Student: The target is thioredoxin from Sulfolobales: MSEIESLIREVAERLQQKAEEYGKKKEDATLVLTEENFDEVIRNNKLVLVDCWAEWCAPCHLYEPIYKKVAEKYKGKAVFGRLNVDENQKIADKYSVLNIPTTLIFVNGQLVDSLVGAVDEDTLESTINKYLE

The starting binder is a nanobody: EVQLVESGGGLVQPGGSLRLSCAASGFTDDSYDMGWFRQAPGQEREFVAWIEYYGGTTYYSDSAKGRFTISRDNAKNTVYLQMNSLKPEDTGVYFCAKKPATPQYRRSPPSWGQGTQVTVSS

Folding the sequences together gives this model.
Amino acid sequence: MSEIESLIREVAERLQQKAEEYGKKKEDATLVLTEENFDEVIRNNKLVLVDCWAEWCAPCHLYEPIYKKVAEKYKGKAVFGRLNVDENQKIADKYSVLNIPTTLIFVNGQLVDSLVGAVDEDTLESTINKYLE
Amino acid sequence: EVQLVESGGGLVQPGGSLRLSCAASGFTDDSYDMGWFRQAPGQEREFVAWIEYYGGTTYYSDSAKGRFTISRDNAKNTVYLQMNSLKPEDTGVYFCAKKPATPQYRRSPPSWGQGTQVTVSS
């Protein structure tokens, strides 16, 4: 086994590792929000969306891929969070989240809008674009 | 008090089929959306299938699509899950769940059954 072949293998392994890390970041365009980080995220970012969901919520599971697709498309323009309401009941109560899925929209730290239900991609994008200006 | 009674679990070989049933028993005049979730050891409970009372709209997880079929008999307040082409990854406790049928999906958790074991093993 030549020294050159060992180096080529080592470089290939490093590149494969970086590609896997990049793929994971790309697939996780959303941020998990909890009572520990919620206030910091909404205060420190101009436009924040919050998908309020629970594991038993069947329409939430249909909405999730739509929300994540839009999150990838608007990466860098808005922050897309996901809030499990069973694990974060105080936050859900504070913002009067009575139905799920609900997408809360925060601008400059203030709740300015909400979308109740599993909305389609066009509706979600239309709403986001309203607040980008 | 409404109780959910699951049945139809068991041991089956890969590629096999099982049909789960869940009946809502007890006195009630409410209409219910109903469905199935499952939990493997050491894992969180995951959504499998859901069916609405009004209109019969169905929802499936990605892992269930094309292999599982949820159906209901409203006269019996019973939901069924036909599971085909079973794989070892389908092993777990299957829980029936219900929620009152409403126009919007309320934040409240469903009522759960006790679960029925499904084991897919060669």

Where do they meet?

Tutor: Around the target's W56, a loop residue contacted by the binder's framework and third binding loop, CDR3. CDR2 rests on the target's helical A58, P59 and L62, while CDR3 also reaches target D93 and the V97 to I100 loop. Numbering is sequential along each chain, not an antibody scheme. All structures and binding effects here are computed estimates, untested by experiment.

Student: What does the first trial, K99W in the binder's CDR3, do?

Tutor: It gives a predicted loss. Lysine lies against target W56, whereas tryptophan hydrogen-bonds to that residue's backbone. The pose shifts, and binder Y105 loses its own bond to that backbone.

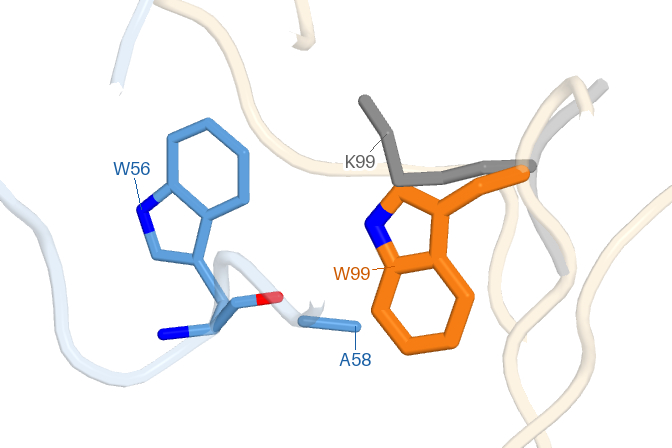
K99W beside target W56 and A58, with the old binder laid onto the new pose, the old side chain gray, the new orange and target residues blue. Dashes in these pictures mark polar contacts in a single prediction; the discussion ignores those that don't recur across predictions.

Student: And the smaller substitution K99L?

Tutor: Also a poorer predicted binder. Leucine still touches target W56, but binder Y105 loses contact with target W56 and C57. Lysine may help position the rest of the loop.

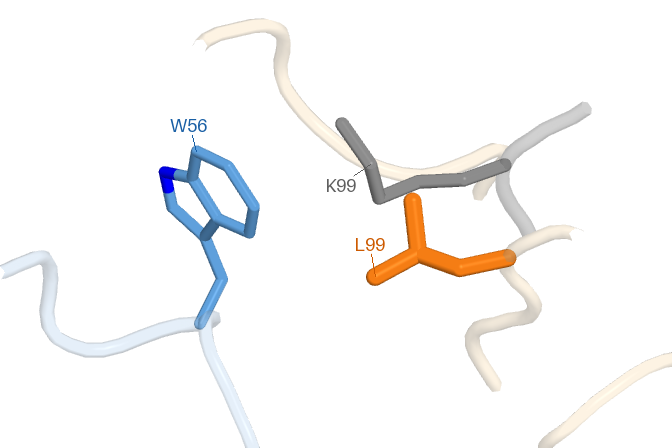
K99L next to target W56.

Student: What about Q104N, further along CDR3?

Tutor: Predicted binding is about level, so the starting design remains the incumbent, our best so far. The shorter amide still meets target N99 but drops the hydrogen bond, suggesting that bond matters little.

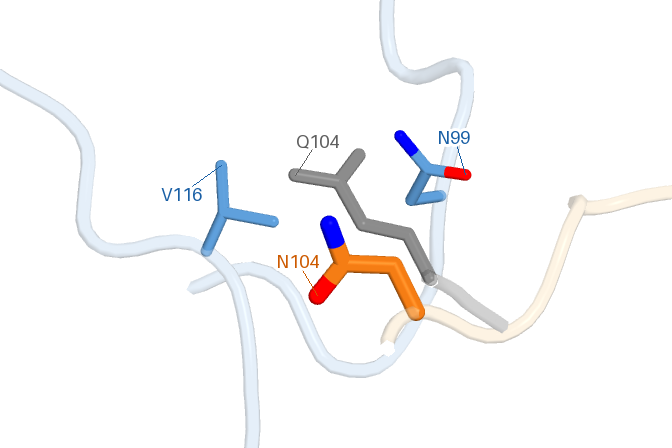
Q104N with target N99 and V116.

Student: How does P110V, late in CDR3, fare?

Tutor: It brings a predicted gain and becomes the incumbent. Valine sits against target W56 as proline does, but the pose shifts. Framework F37 and W112 now meet target E55, and framework R45 forms a salt bridge with it, while binder Y105 sheds some contacts. Removing proline's backbone constraint may allow this seating.

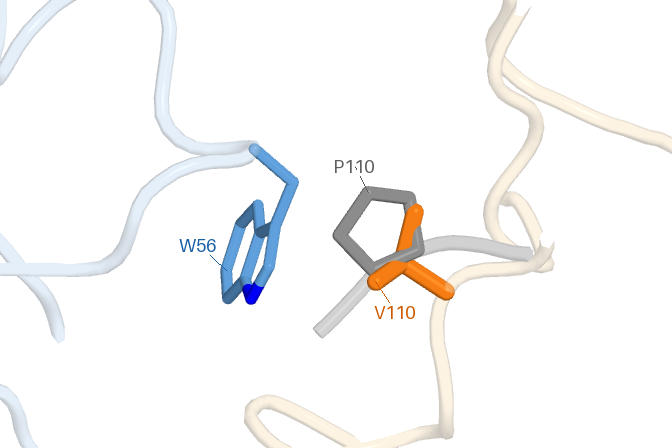
P110V beside target W56, with the old binder laid onto the new pose.

Student: With V110 in place, what does K99L do?

Tutor: The predicted loss is large. Lysine leans on target W56, but the leucine variant cannot be placed reliably, so there are no contacts to explain it.

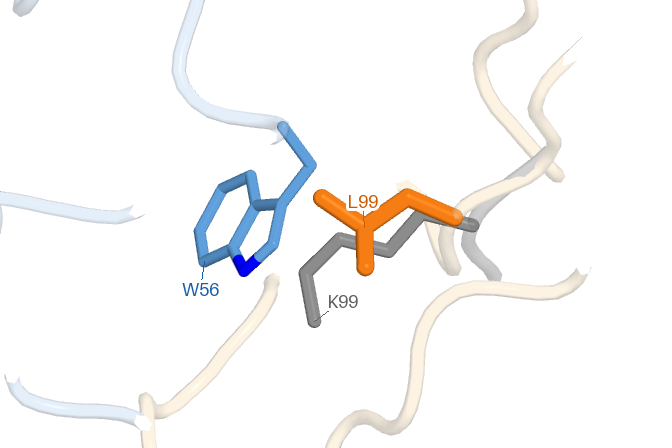
K99L near target W56, with the variant laid onto the earlier design's pose.

Student: And P109K in CDR3?

Tutor: Essentially no predicted change, and it is not kept. Neither side chain holds a consistent target contact in this pose, which may explain the indifference.

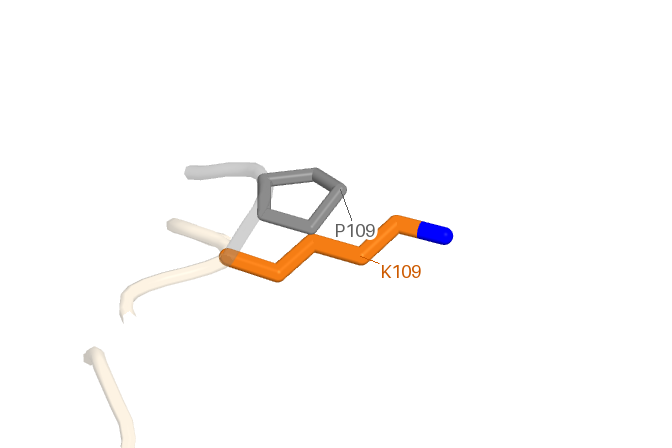
P109K, with no target residue close enough to draw.

Student: What if Q104G removes a side chain?

Tutor: That makes a better predicted binder, the new incumbent. Glutamine by now has no stable contact, and glycine only grazes target N99. Contacts don't explain the gain, though added backbone freedom might.

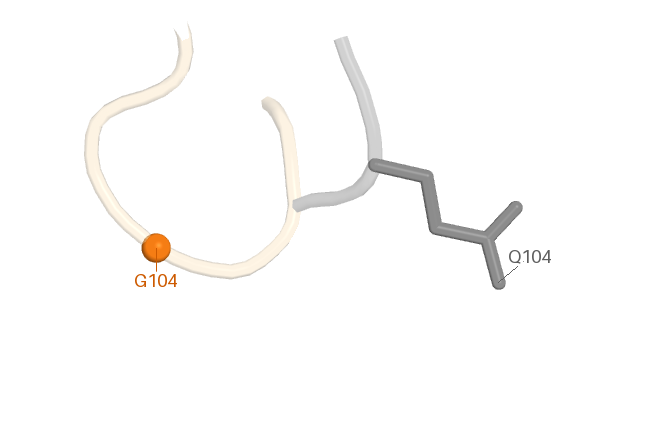
Q104G, with the old binder laid onto the new pose and no target residue near enough to draw.

Student: What about its neighbor, with Y105N?

Tutor: A predicted gain, carried forward. Tyrosine lies against target W56, P59 and I100, with a backbone hydrogen bond to I100; asparagine touches target L98 instead. Binder R106 now reaches target W56 and V85 and pairs backbones with L98. Losing the ring seems to let the loop settle differently.

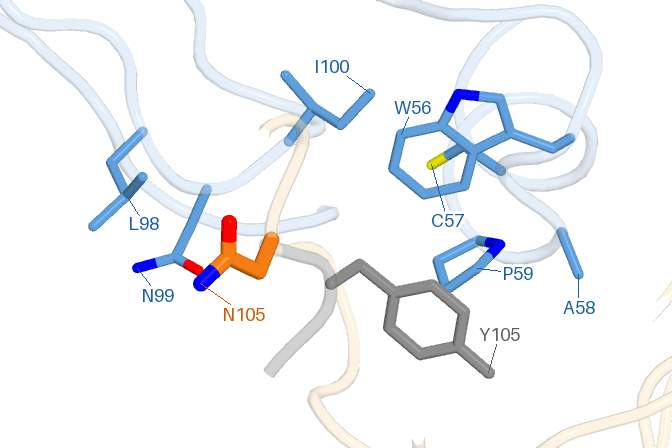
Y105N among target W56, P59, L98 and I100.

Student: Over in CDR2, how does Y59W do?

Tutor: It is a far poorer predicted binder. Tyrosine covers target A58 and P59; tryptophan covers those and L62 too. The contacts alone don't explain this, but the larger ring may fit the helix less well.

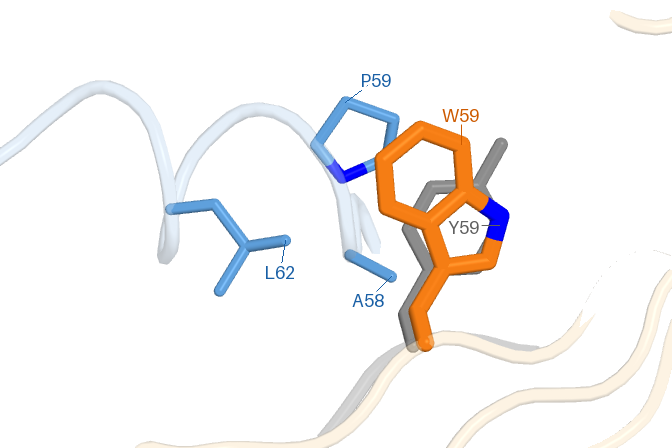
Y59W with target A58, P59 and L62.

Student: And R106F in CDR3?

Tutor: A predicted loss. Arginine lies along target W56, V85, A92 and L98, forms a salt bridge with D93, and hydrogen-bonds to the backbones of V97 and L98. Phenylalanine offers nonpolar contact there but none of those bonds, which probably accounts for the cost.

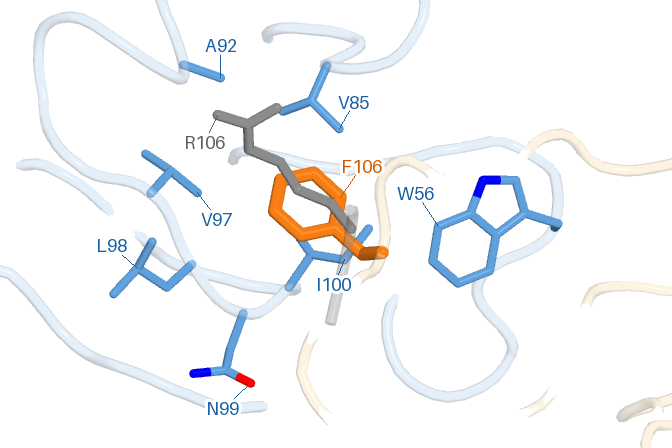
R106F among target W56, V85, V97 and L98.

Student: What happens with R107W?

Tutor: A large predicted loss follows. Arginine pairs with target D93 and touches L98. Tryptophan gives up that salt bridge and takes up contacts including target W56 and V85, which binder R106 loses. It appears to displace a better-suited neighbor.

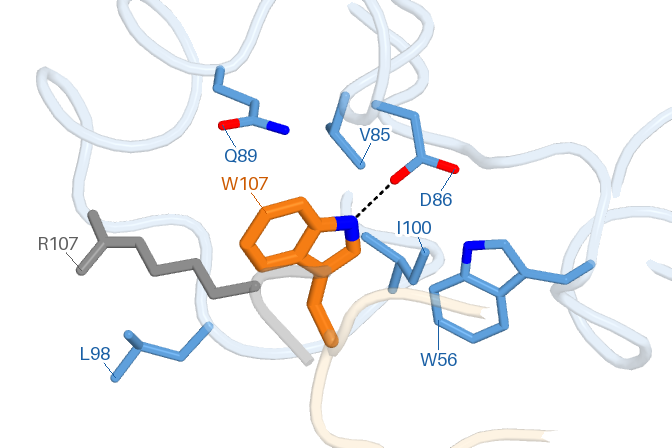
R107W with target W56, V85, D86 and L98, with the old binder laid onto the new pose.

Student: How about adding a charge with N105D?

Tutor: The prediction hardly moves, and the incumbent keeps asparagine. Its contact with target L98 gives way to glancing ones with W56, L98 and N99, suggesting the amide itself is not essential.

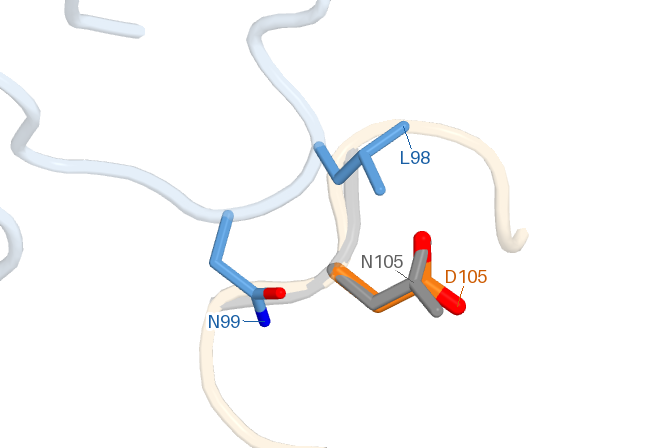
N105D beside target L98 and N99.

Student: And R106T?

Tutor: This is a poorer predicted binder. Threonine keeps a hydrogen bond to the target's V97 backbone and touches L98 through I100, but no longer reaches W56, V85 or D93. As with phenylalanine, the missing salt bridge is a likely cause.

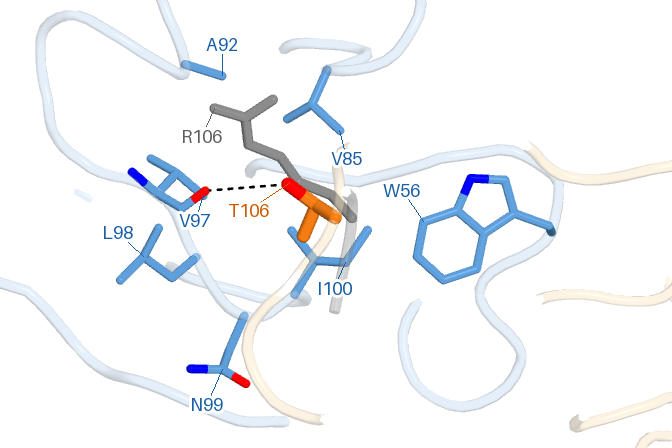
R106T among target W56, V97, L98, N99 and I100.

Student: What does W50F do in CDR2?

Tutor: It causes a large predicted loss. Tryptophan rests on target A58, while the variant finds no dependable pose. The larger ring may support the binding face, though contacts cannot confirm that.

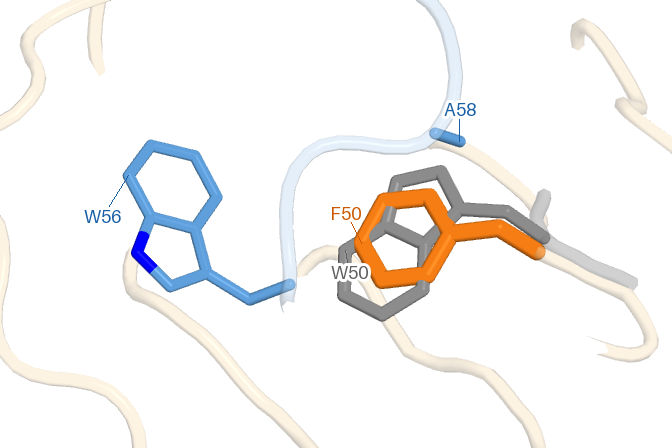
W50F near target W56 and A58.

Student: Back in CDR3, what about G104M?

Tutor: The result is a predicted loss. In the incumbent, glycine forms a backbone hydrogen bond with target I100. Methionine keeps it and adds contact with target W56, C57, P59 and I100, so the cost may lie in crowding or loop strain.

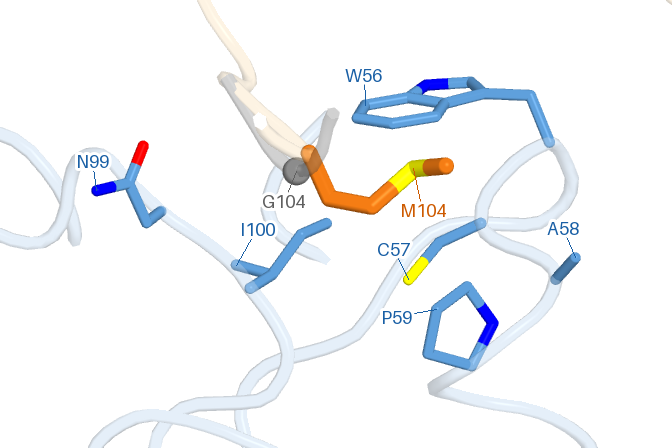
G104M among target W56, C57, P59 and I100.

Student: And Y59T in CDR2?

Tutor: Threonine makes a much poorer predicted binder. It keeps target A58 but trades P59 for L62. Since tryptophan retains P59 and also loses, tyrosine's particular shape may matter more than that contact alone.

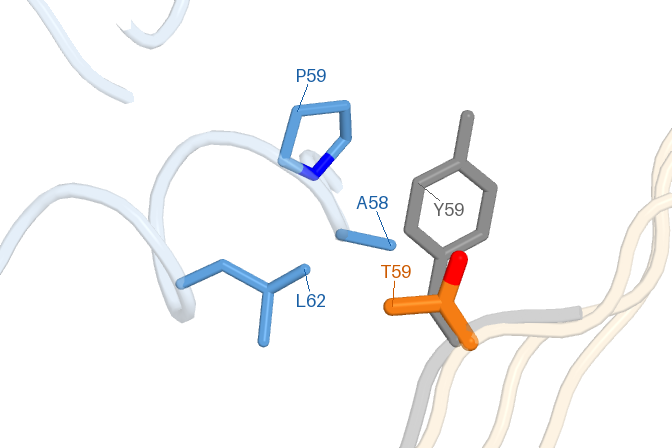
Y59T with target A58, P59 and L62.

Student: How does K99L fare on this incumbent?

Tutor: It is a large predicted loss. Leucine only brushes target W56, where lysine sits snugly. Binder W50 gains target P59, but binder Y59 loses target A58 and P59, suggesting a disturbance that spreads to CDR2.

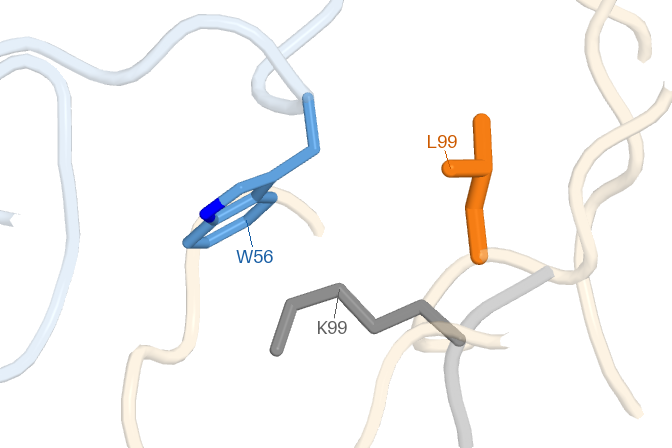
K99L alongside target W56.

Student: Which design comes out best?

Tutor: The one carrying P110V, Q104G and Y105N, a far better predicted binder than the start, with a confidently modeled interface: EVQLVESGGGLVQPGGSLRLSCAASGFTDDSYDMGWFRQAPGQEREFVAWIEYYGGTTYYSDSAKGRFTISRDNAKNTVYLQMNSLKPEDTGVYFCAKKPATPGNRRSPVSWGQGTQVTVSS

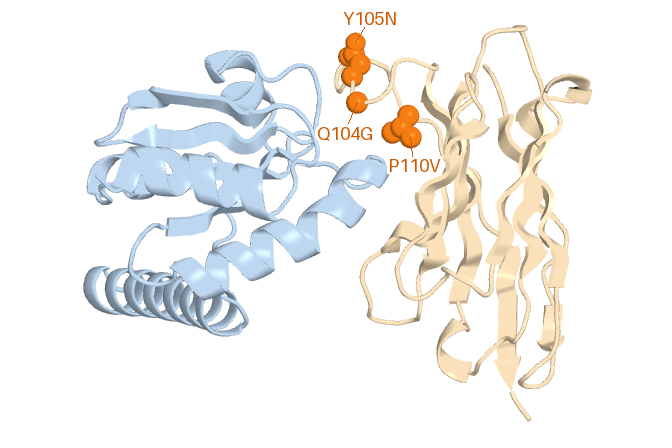
The whole final complex, target pale blue and binder pale orange, with side chains that differ from the start as orange spheres.

Student: So what does this target want from a binder?

Tutor: The predictions favor surrounding target W56 with binder F37, K99, R106 and V110, and answering its acidic residues with arginines: binder R45 for target E55, and binder R106 and R107 for target D93. R106 seems especially suited because it combines a long nonpolar stem with a charged tip. Against the target helix around A58, they favor the binder's aromatic F47, W50 and Y59, although F47, like F37 and R45, is never varied. Along target L98 to I100, they favor backbone hydrogen bonds, with glycine at binder 104 and a small polar residue at 105.

They argue against hydrophobic replacements for binder K99, resizing W50 or Y59, giving up either CDR3 arginine at 106 or 107, and bulk at 104, even when the new side chain touches more of the target.